# Substitutions in a minibinder against a nucleotidyl transferase domain

The target is a bacterial protein containing a polymerase nucleotidyl transferase domain. Its site combines helices rich in aromatic side chains, strands bearing acidic ones, and a loop tryptophan.

Target sequence: MTDSKKHEVLVKKELTRILRVIRERYQPLKVILYGSTVTGQINEWSDIDLVVIKNTKRRFYDRIGEVVKLVKPRESLDVLVYTPEEYARLTKESWFVGEEVTKKGKVIYAV

Starting 64-residue binder: MTEEALRLLKRYRERFWDEVYEEADADEGQRGLRLFKRFKEELRRLPLSEWEARYERLLEEFNR

Modelled complex:
Amino acid sequence: MTDSKKHEVLVKKELTRILRVIRERYQPLKVILYGSTVTGQINEWSDIDLVVIKNTKRRFYDRIGEVVKLVKPRESLDVLVYTPEEYARLTKESWFVGEEVTKKGKVIYAV
Amino acid sequence: MTEEALRLLKRYRERFWDEVYEEADADEGQRGLRLFKRFKEELRRLPLSEWEARYERLLEEFNR
């Protein structure tokens, strides 16, 4: 098995575990998967890329820290946590969020 | 990619998290992540000995 194929298996298994933990213990409004995991181009450099939508008053850094602490990722994870209001604004104002997350991403959980 | 390269990349992610995201707001967070992803893509074309210098340029770019 190539290193890329081996990594793909691990990434898919890890995503399933991460989503279960987030759904059960963080209870967000929405989780969006984006990046190479959505496009199917998973290689040794690929991360799991998530945007999590949650009503929260915590500082941006602390929200991400909370998720990472709950999940204890075993593979490379990039997570951003936004309130619905922040996400709505960034979808319009940030090319990265609008194009890579909102347009190309896949909603994998929503209440 | 070697296991050494993967470990180093993980450490750069953790450093960037600590050096950038601790004070970042929502706008800076997505900008930082975008810049980090470009840094990763460029590392694919660099020998390991050049990764630290490239990381320093990432920080300079974010702080611009």

All structures and outcomes here are computed, and none is confirmed by experiment. Each variant is made from the best binder so far, called the reference, and compared with it.

## R34->V and R64->Q

Binder R34, in helix 2, rests against target F96, while terminal R64 has no steady contact. How do R34->V and R64->Q change affinity?

They are predicted to raise it, and both enter the reference. V34 keeps the contact and may suit the nonpolar ring better than charged arginine, though neither substitution is tested alone.

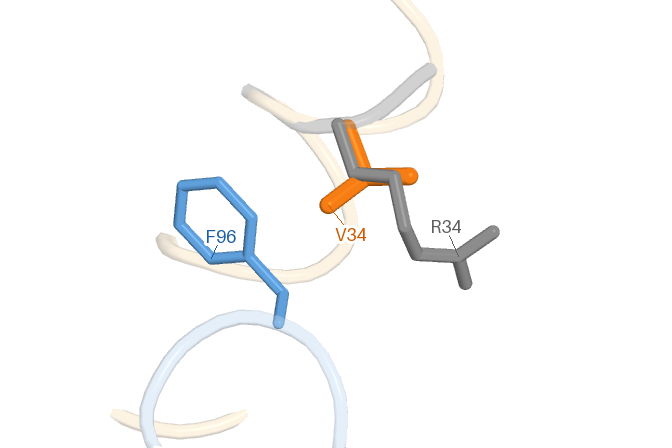
R34->V beside target F96, with the old side chain gray, the new one orange and the target blue. These views use one predicted model apiece and draw its polar contacts as dashes; the text counts only contacts that most of the models share.

## M1->R and Q30->F

Binder M1 touches target E44 and W45; Q30, in helix 2, hydrogen-bonds to target S94 and touches F96 and V97. Do M1->R and Q30->F make a weaker or stronger partner?

Weaker, the prediction suggests. R1 loses its contacts, while F30 reaches a hydrophobic patch including target V51, L80 and V101. More contact need not mean a better fit.

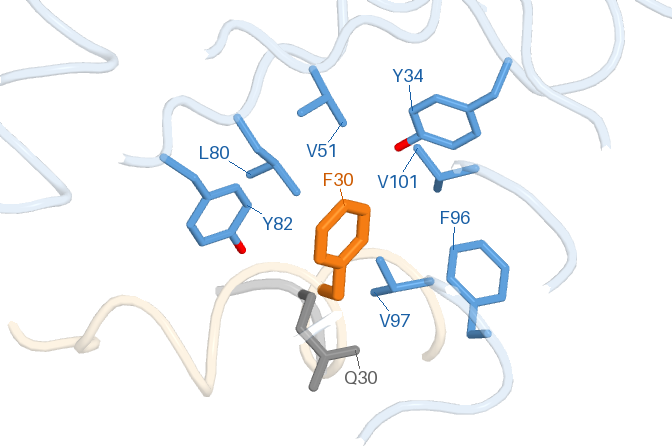
Q30->F among target V51, L80, Y82 and F96.

## Q30->T

What does Q30->T alone, replacing the hydrogen-bond partner of target S94, do to complex formation?

Complex formation is predicted to be favoured, and the substitution is kept. T30 hydrogen-bonds to target Y82, which loses its bond to the backbone of binder A26. A short polar side chain seems to fit here.

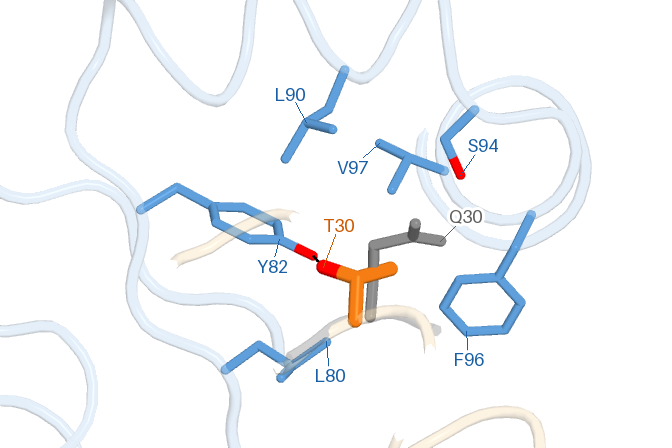
Q30->T near target Y82, S94 and F96.

## A26->K and R44->Y

In helix 2, binder A26 sits against target F60, Y82 and E86, and R44 against target W45. Is the A26->K, R44->Y variant likely to gain or lose affinity?

A large loss is predicted. Y44 still meets target W45, but K26 has no steady contact and the binder shifts, perhaps because a long, charged lysine cannot fit alanine's niche.

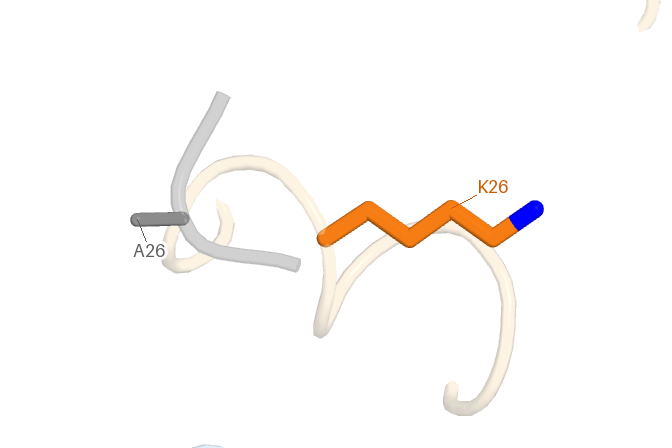
A26->K, with the old binder laid onto the new pose.

## E23->N and A26->P

Binder E23, in a loop, lacks a steady partner, unlike A26 in its niche. How do E23->N and A26->P change affinity?

They leave predicted affinity about unchanged, so the reference stays. N23 only grazes target R59, and P26 keeps alanine's contacts.

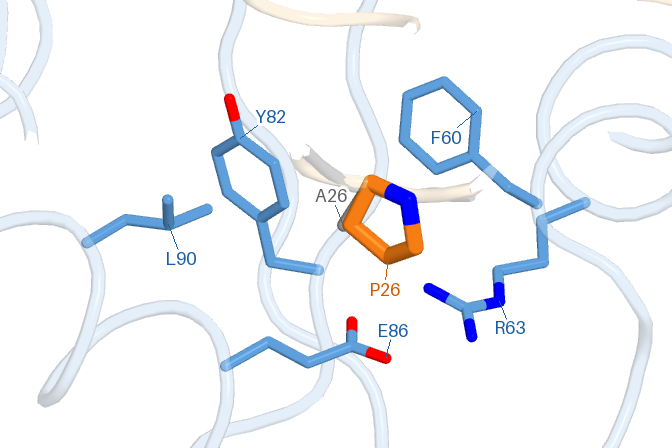
A26->P beside target F60, Y82 and E86.

## A5->Q and A26->P

Binder A5, in helix 1, makes no lasting contact. Does A5->Q, paired with A26->P, give a weaker or stronger partner?

Apparently neither, as modelled. Q5 merely brushes target W45, probably too lightly to matter.

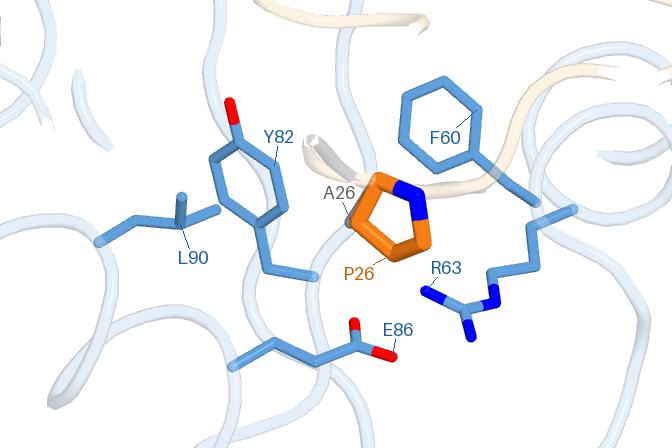
A26->P near target F60, R63 and Y82.

## A26->P

What does A26->P by itself, facing target F60, Y82 and E86, do to complex formation?

It is predicted to leave it essentially unaffected. Those contacts persist, plausibly because proline is compact and often tolerated near the start of a helix.

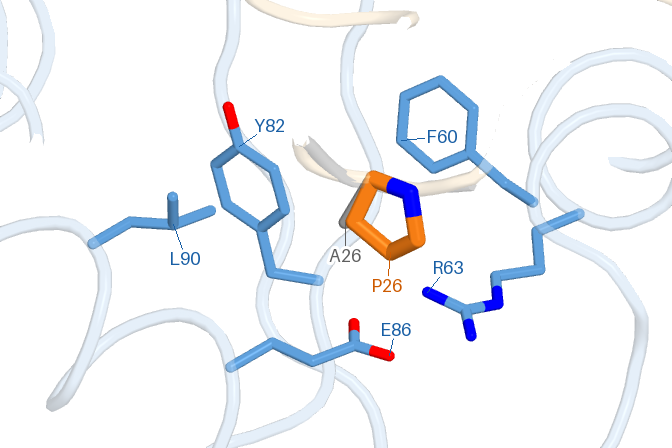
A26->P with target Y82, E86 and L90.

## L9->R and E22->R

Binder L9, in helix 1, lies against target W45; loop residue E22 touches target Y61 and makes a backbone hydrogen bond to target R59. Are L9->R and E22->R likely to add or cost affinity?

They are expected to cost a great deal. R9 gains a salt bridge to target D47, but R22 loses the backbone bond, and binder A26 leaves target F60 and Y82. Repulsion between R22 and target R59 may contribute.

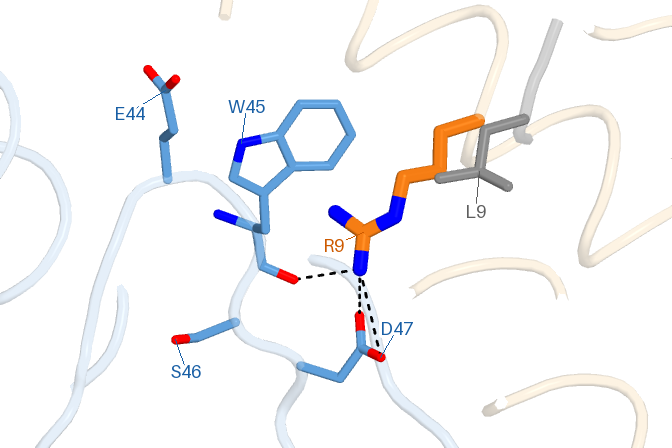
L9->R beside target W45 and D47.

## R13->Y and G29->F

Binder R13, in helix 1, forms a salt bridge with target D78; G29, in helix 2, skims target F60 and L80. How do R13->Y and G29->F change affinity?

They are predicted to lower it. Y13 trades the salt bridge for a hydrogen bond. F29 meets target F60 and I64 while binder W17 loses its packing, which suggests crowding.

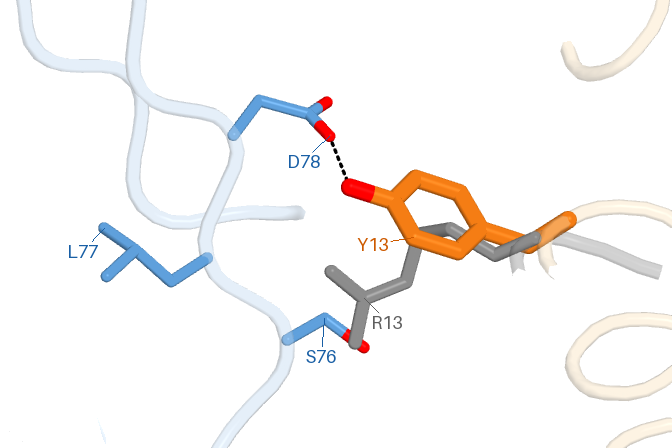
R13->Y near target S76, L77 and D78.

## W17->P and A26->P

Binder W17, in helix 1, covers target Y61, I64 and G65, and A26 adjoins target F60. Do W17->P and A26->P make a weaker or stronger partner?

Far weaker, by prediction, and the binder cannot be placed reliably. Since A26->P alone is neutral, the likely cause is P17, which removes an aromatic ring and can break the helix.

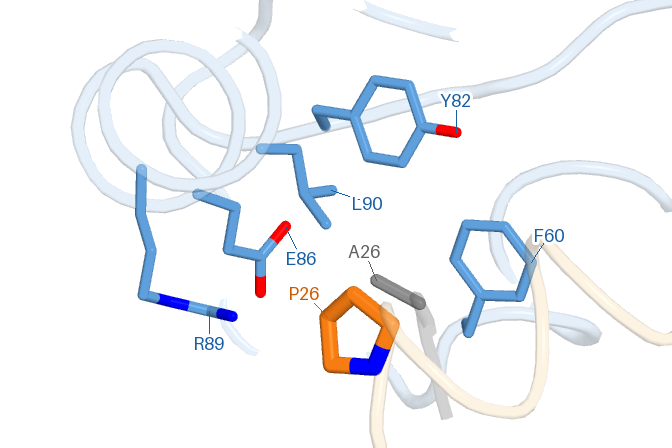
A26->P with target F60, Y82 and R89.

## D18->F and L58->M

Binder D18, in helix 1, grazes target Y61; L58, in helix 3, has no steady contact. What do D18->F and L58->M do to complex formation?

They are predicted to favour it, and both are carried forward. Neither new residue steadily touches the target, so direct contacts do not explain the gain. Elsewhere, binder Y21 reaches target F60, and binder K40 pairs with target D78 while leaving W45.

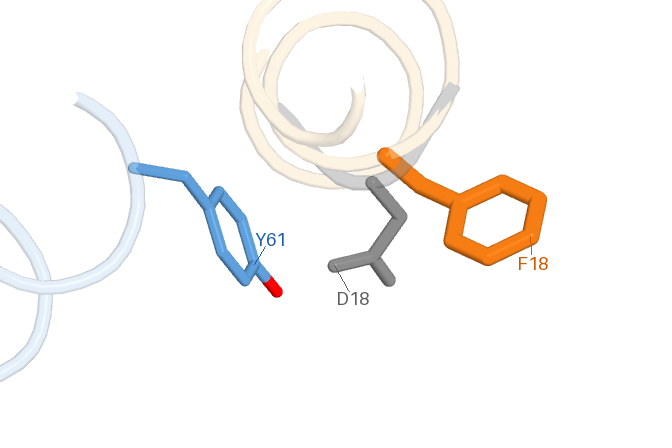
D18->F near target Y61.

## W17->Y and E22->W

Binder W17 now touches target Y61, I64, G65 and V68, and E22 meets target R59 and Y61. Is the W17->Y, E22->W variant likely to gain or lose affinity?

A gain is predicted, making it the reference. Y17 retains only target I64, while W22 keeps both of glutamate's contacts. Its broad ring may cover target Y61 better, though the two effects cannot be separated.

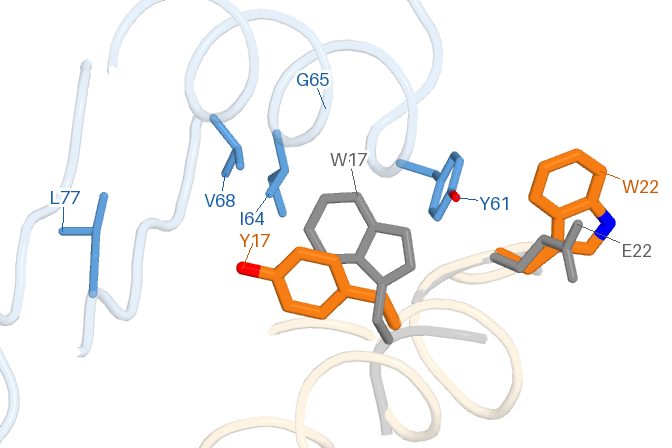
W17->Y and E22->W around target Y61 and I64.

## L43->A

Binder L43, in helix 2, leans on target W45. How does L43->A change affinity?

Predicted affinity hardly moves, and the reference stays. A43 loses the contact, which may be dispensable because other binder residues also flank that ring.

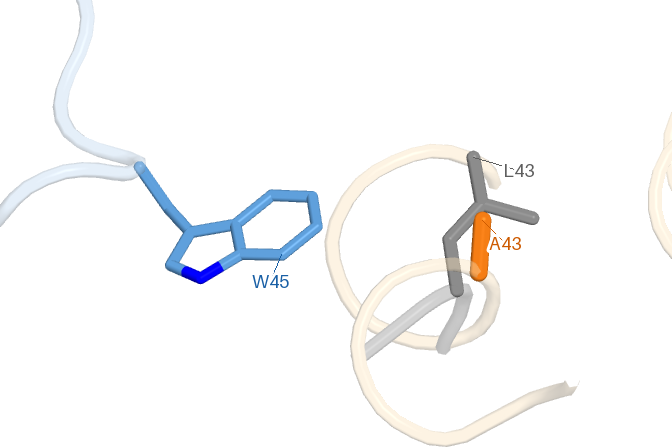
L43->A beside target W45.

## F36->V

Binder F36, in helix 2, scarcely reaches target D78. Is the F36->V variant a weaker or stronger partner?

Weaker, as modelled. V36 has no steady contact, and binder R13 moves from target L77 and D78 to S76. The lost ring may have supported the interface indirectly.

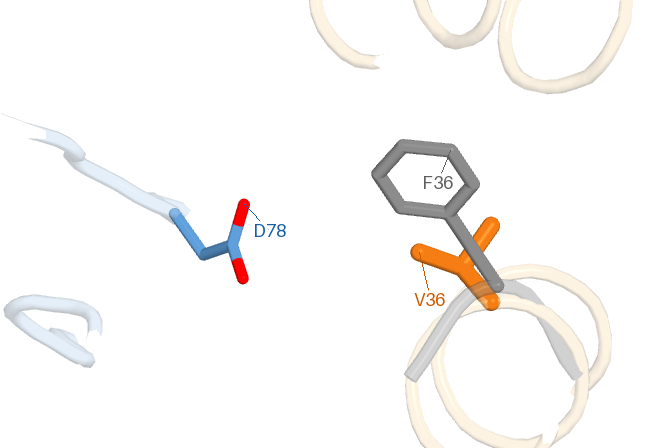
F36->V near target D78.

## R13->L and A26->M

Binder R13 now pairs with target D47 and D78, while A26 occupies its niche by target Y82. What do R13->L and A26->M do to complex formation?

They are predicted to disfavour it. M26 adds contact with target L90, but leucine cannot form salt bridges, and that loss probably weighs more.

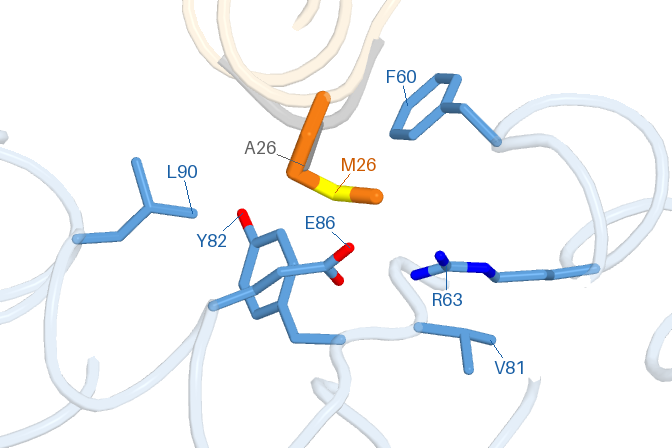
A26->M among target F60, Y82, E86 and L90.

## G29->V

Binder G29 lies just within reach of target F60 and L80. Is G29->V likely to add or cost affinity?

A large cost is predicted. V29 presses on target F60, and binder Y21 loses target F60 and Y61. Even a modest side chain here seems to displace that tyrosine.

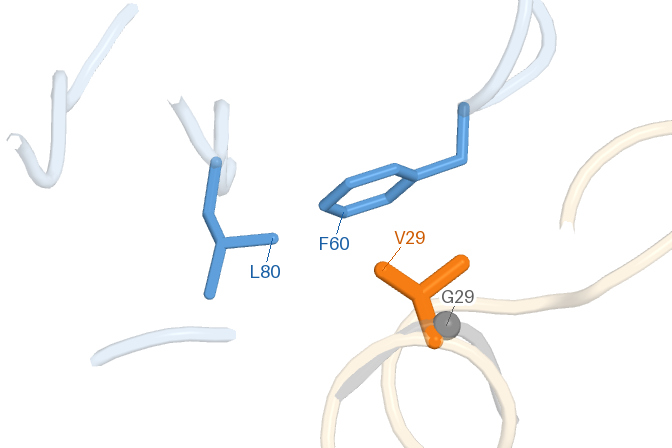
G29->V beside target F60 and L80.

## F18->R and Y21->R

In helix 1, binder F18 lacks a steady partner, while Y21 nestles against target F60, Y61 and I64. How do F18->R and Y21->R change affinity?

They are predicted to lower it sharply. R18 finds no partner and R21 only brushes target Y61, suggesting that a flexible, charged side chain poorly replaces a ring on this hydrophobic patch.

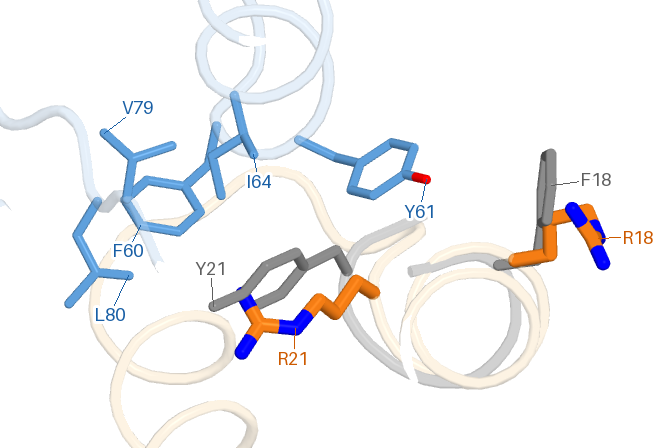
Y21->R and F18->R with target F60, Y61 and I64.

## W22->F and G29->W

Binder W22 holds target R59 and Y61, and G29 skims target F60 and L80. Do W22->F and G29->W make a weaker or stronger partner?

Much weaker, the prediction indicates. F22 preserves its contacts, but W29 spreads across target F60, Y61, I64 and L80, apparently at the expense of packing by binder Y17 and Y21.

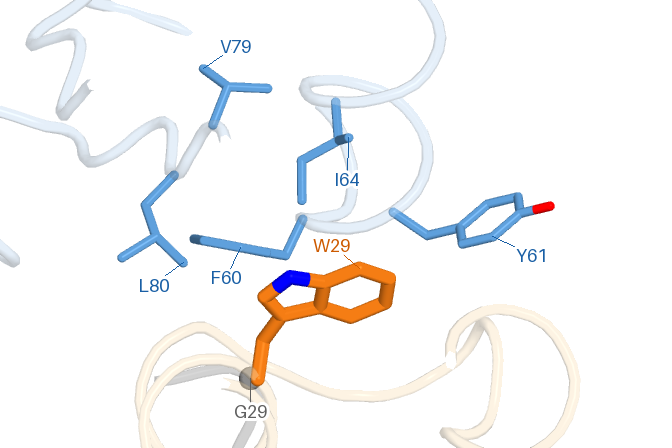
G29->W among target F60, Y61, I64 and L80.

## A26->P in the current reference

Binder A26 still faces target F60, Y82 and E86. What does A26->P do to complex formation in this background?

Little change is predicted, so alanine stays. P26 again makes the same contacts.

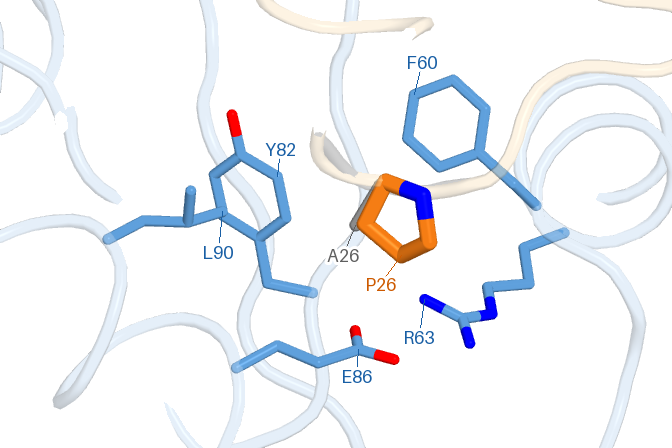
A26->P against target F60, Y82 and E86.

## What does this target want from a binder?

The best design carries W17->Y, D18->F, E22->W, Q30->T, R34->V, L58->M and R64->Q, and is predicted to bind far better than the start, with a confidently modelled interface.

Final sequence: MTEEALRLLKRYRERFYFEVYWEADADEGTRGLVLFKRFKEELRRLPLSEWEARYERMLEEFNQ

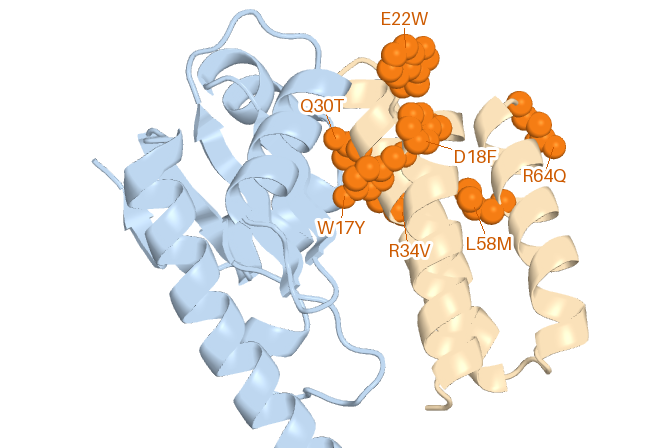
The final complex, with the target pale blue, the binder pale orange and changed side chains as orange spheres.

The predictions favour aromatic residues at binder positions 17, 21 and 22 against target F60, Y61 and I64, with glycine at binder 29 leaving them room. They also favour compact alanine or proline at 26, threonine at 30 to bond with target Y82, and possibly a small nonpolar residue at 34 against target F96. Positive binder residues R13, K37 and K40 complement target D47, D49 and D78, though only R13 is varied, and never alone. Around target W45, binder L43 appears dispensable.

The changes to avoid, by these predictions, are bulk at binder 29, proline at 17 and shrinking F36. Paired substitutions also warn against lysine at 26, arginine at 21 or 22, and losing the charge at 13.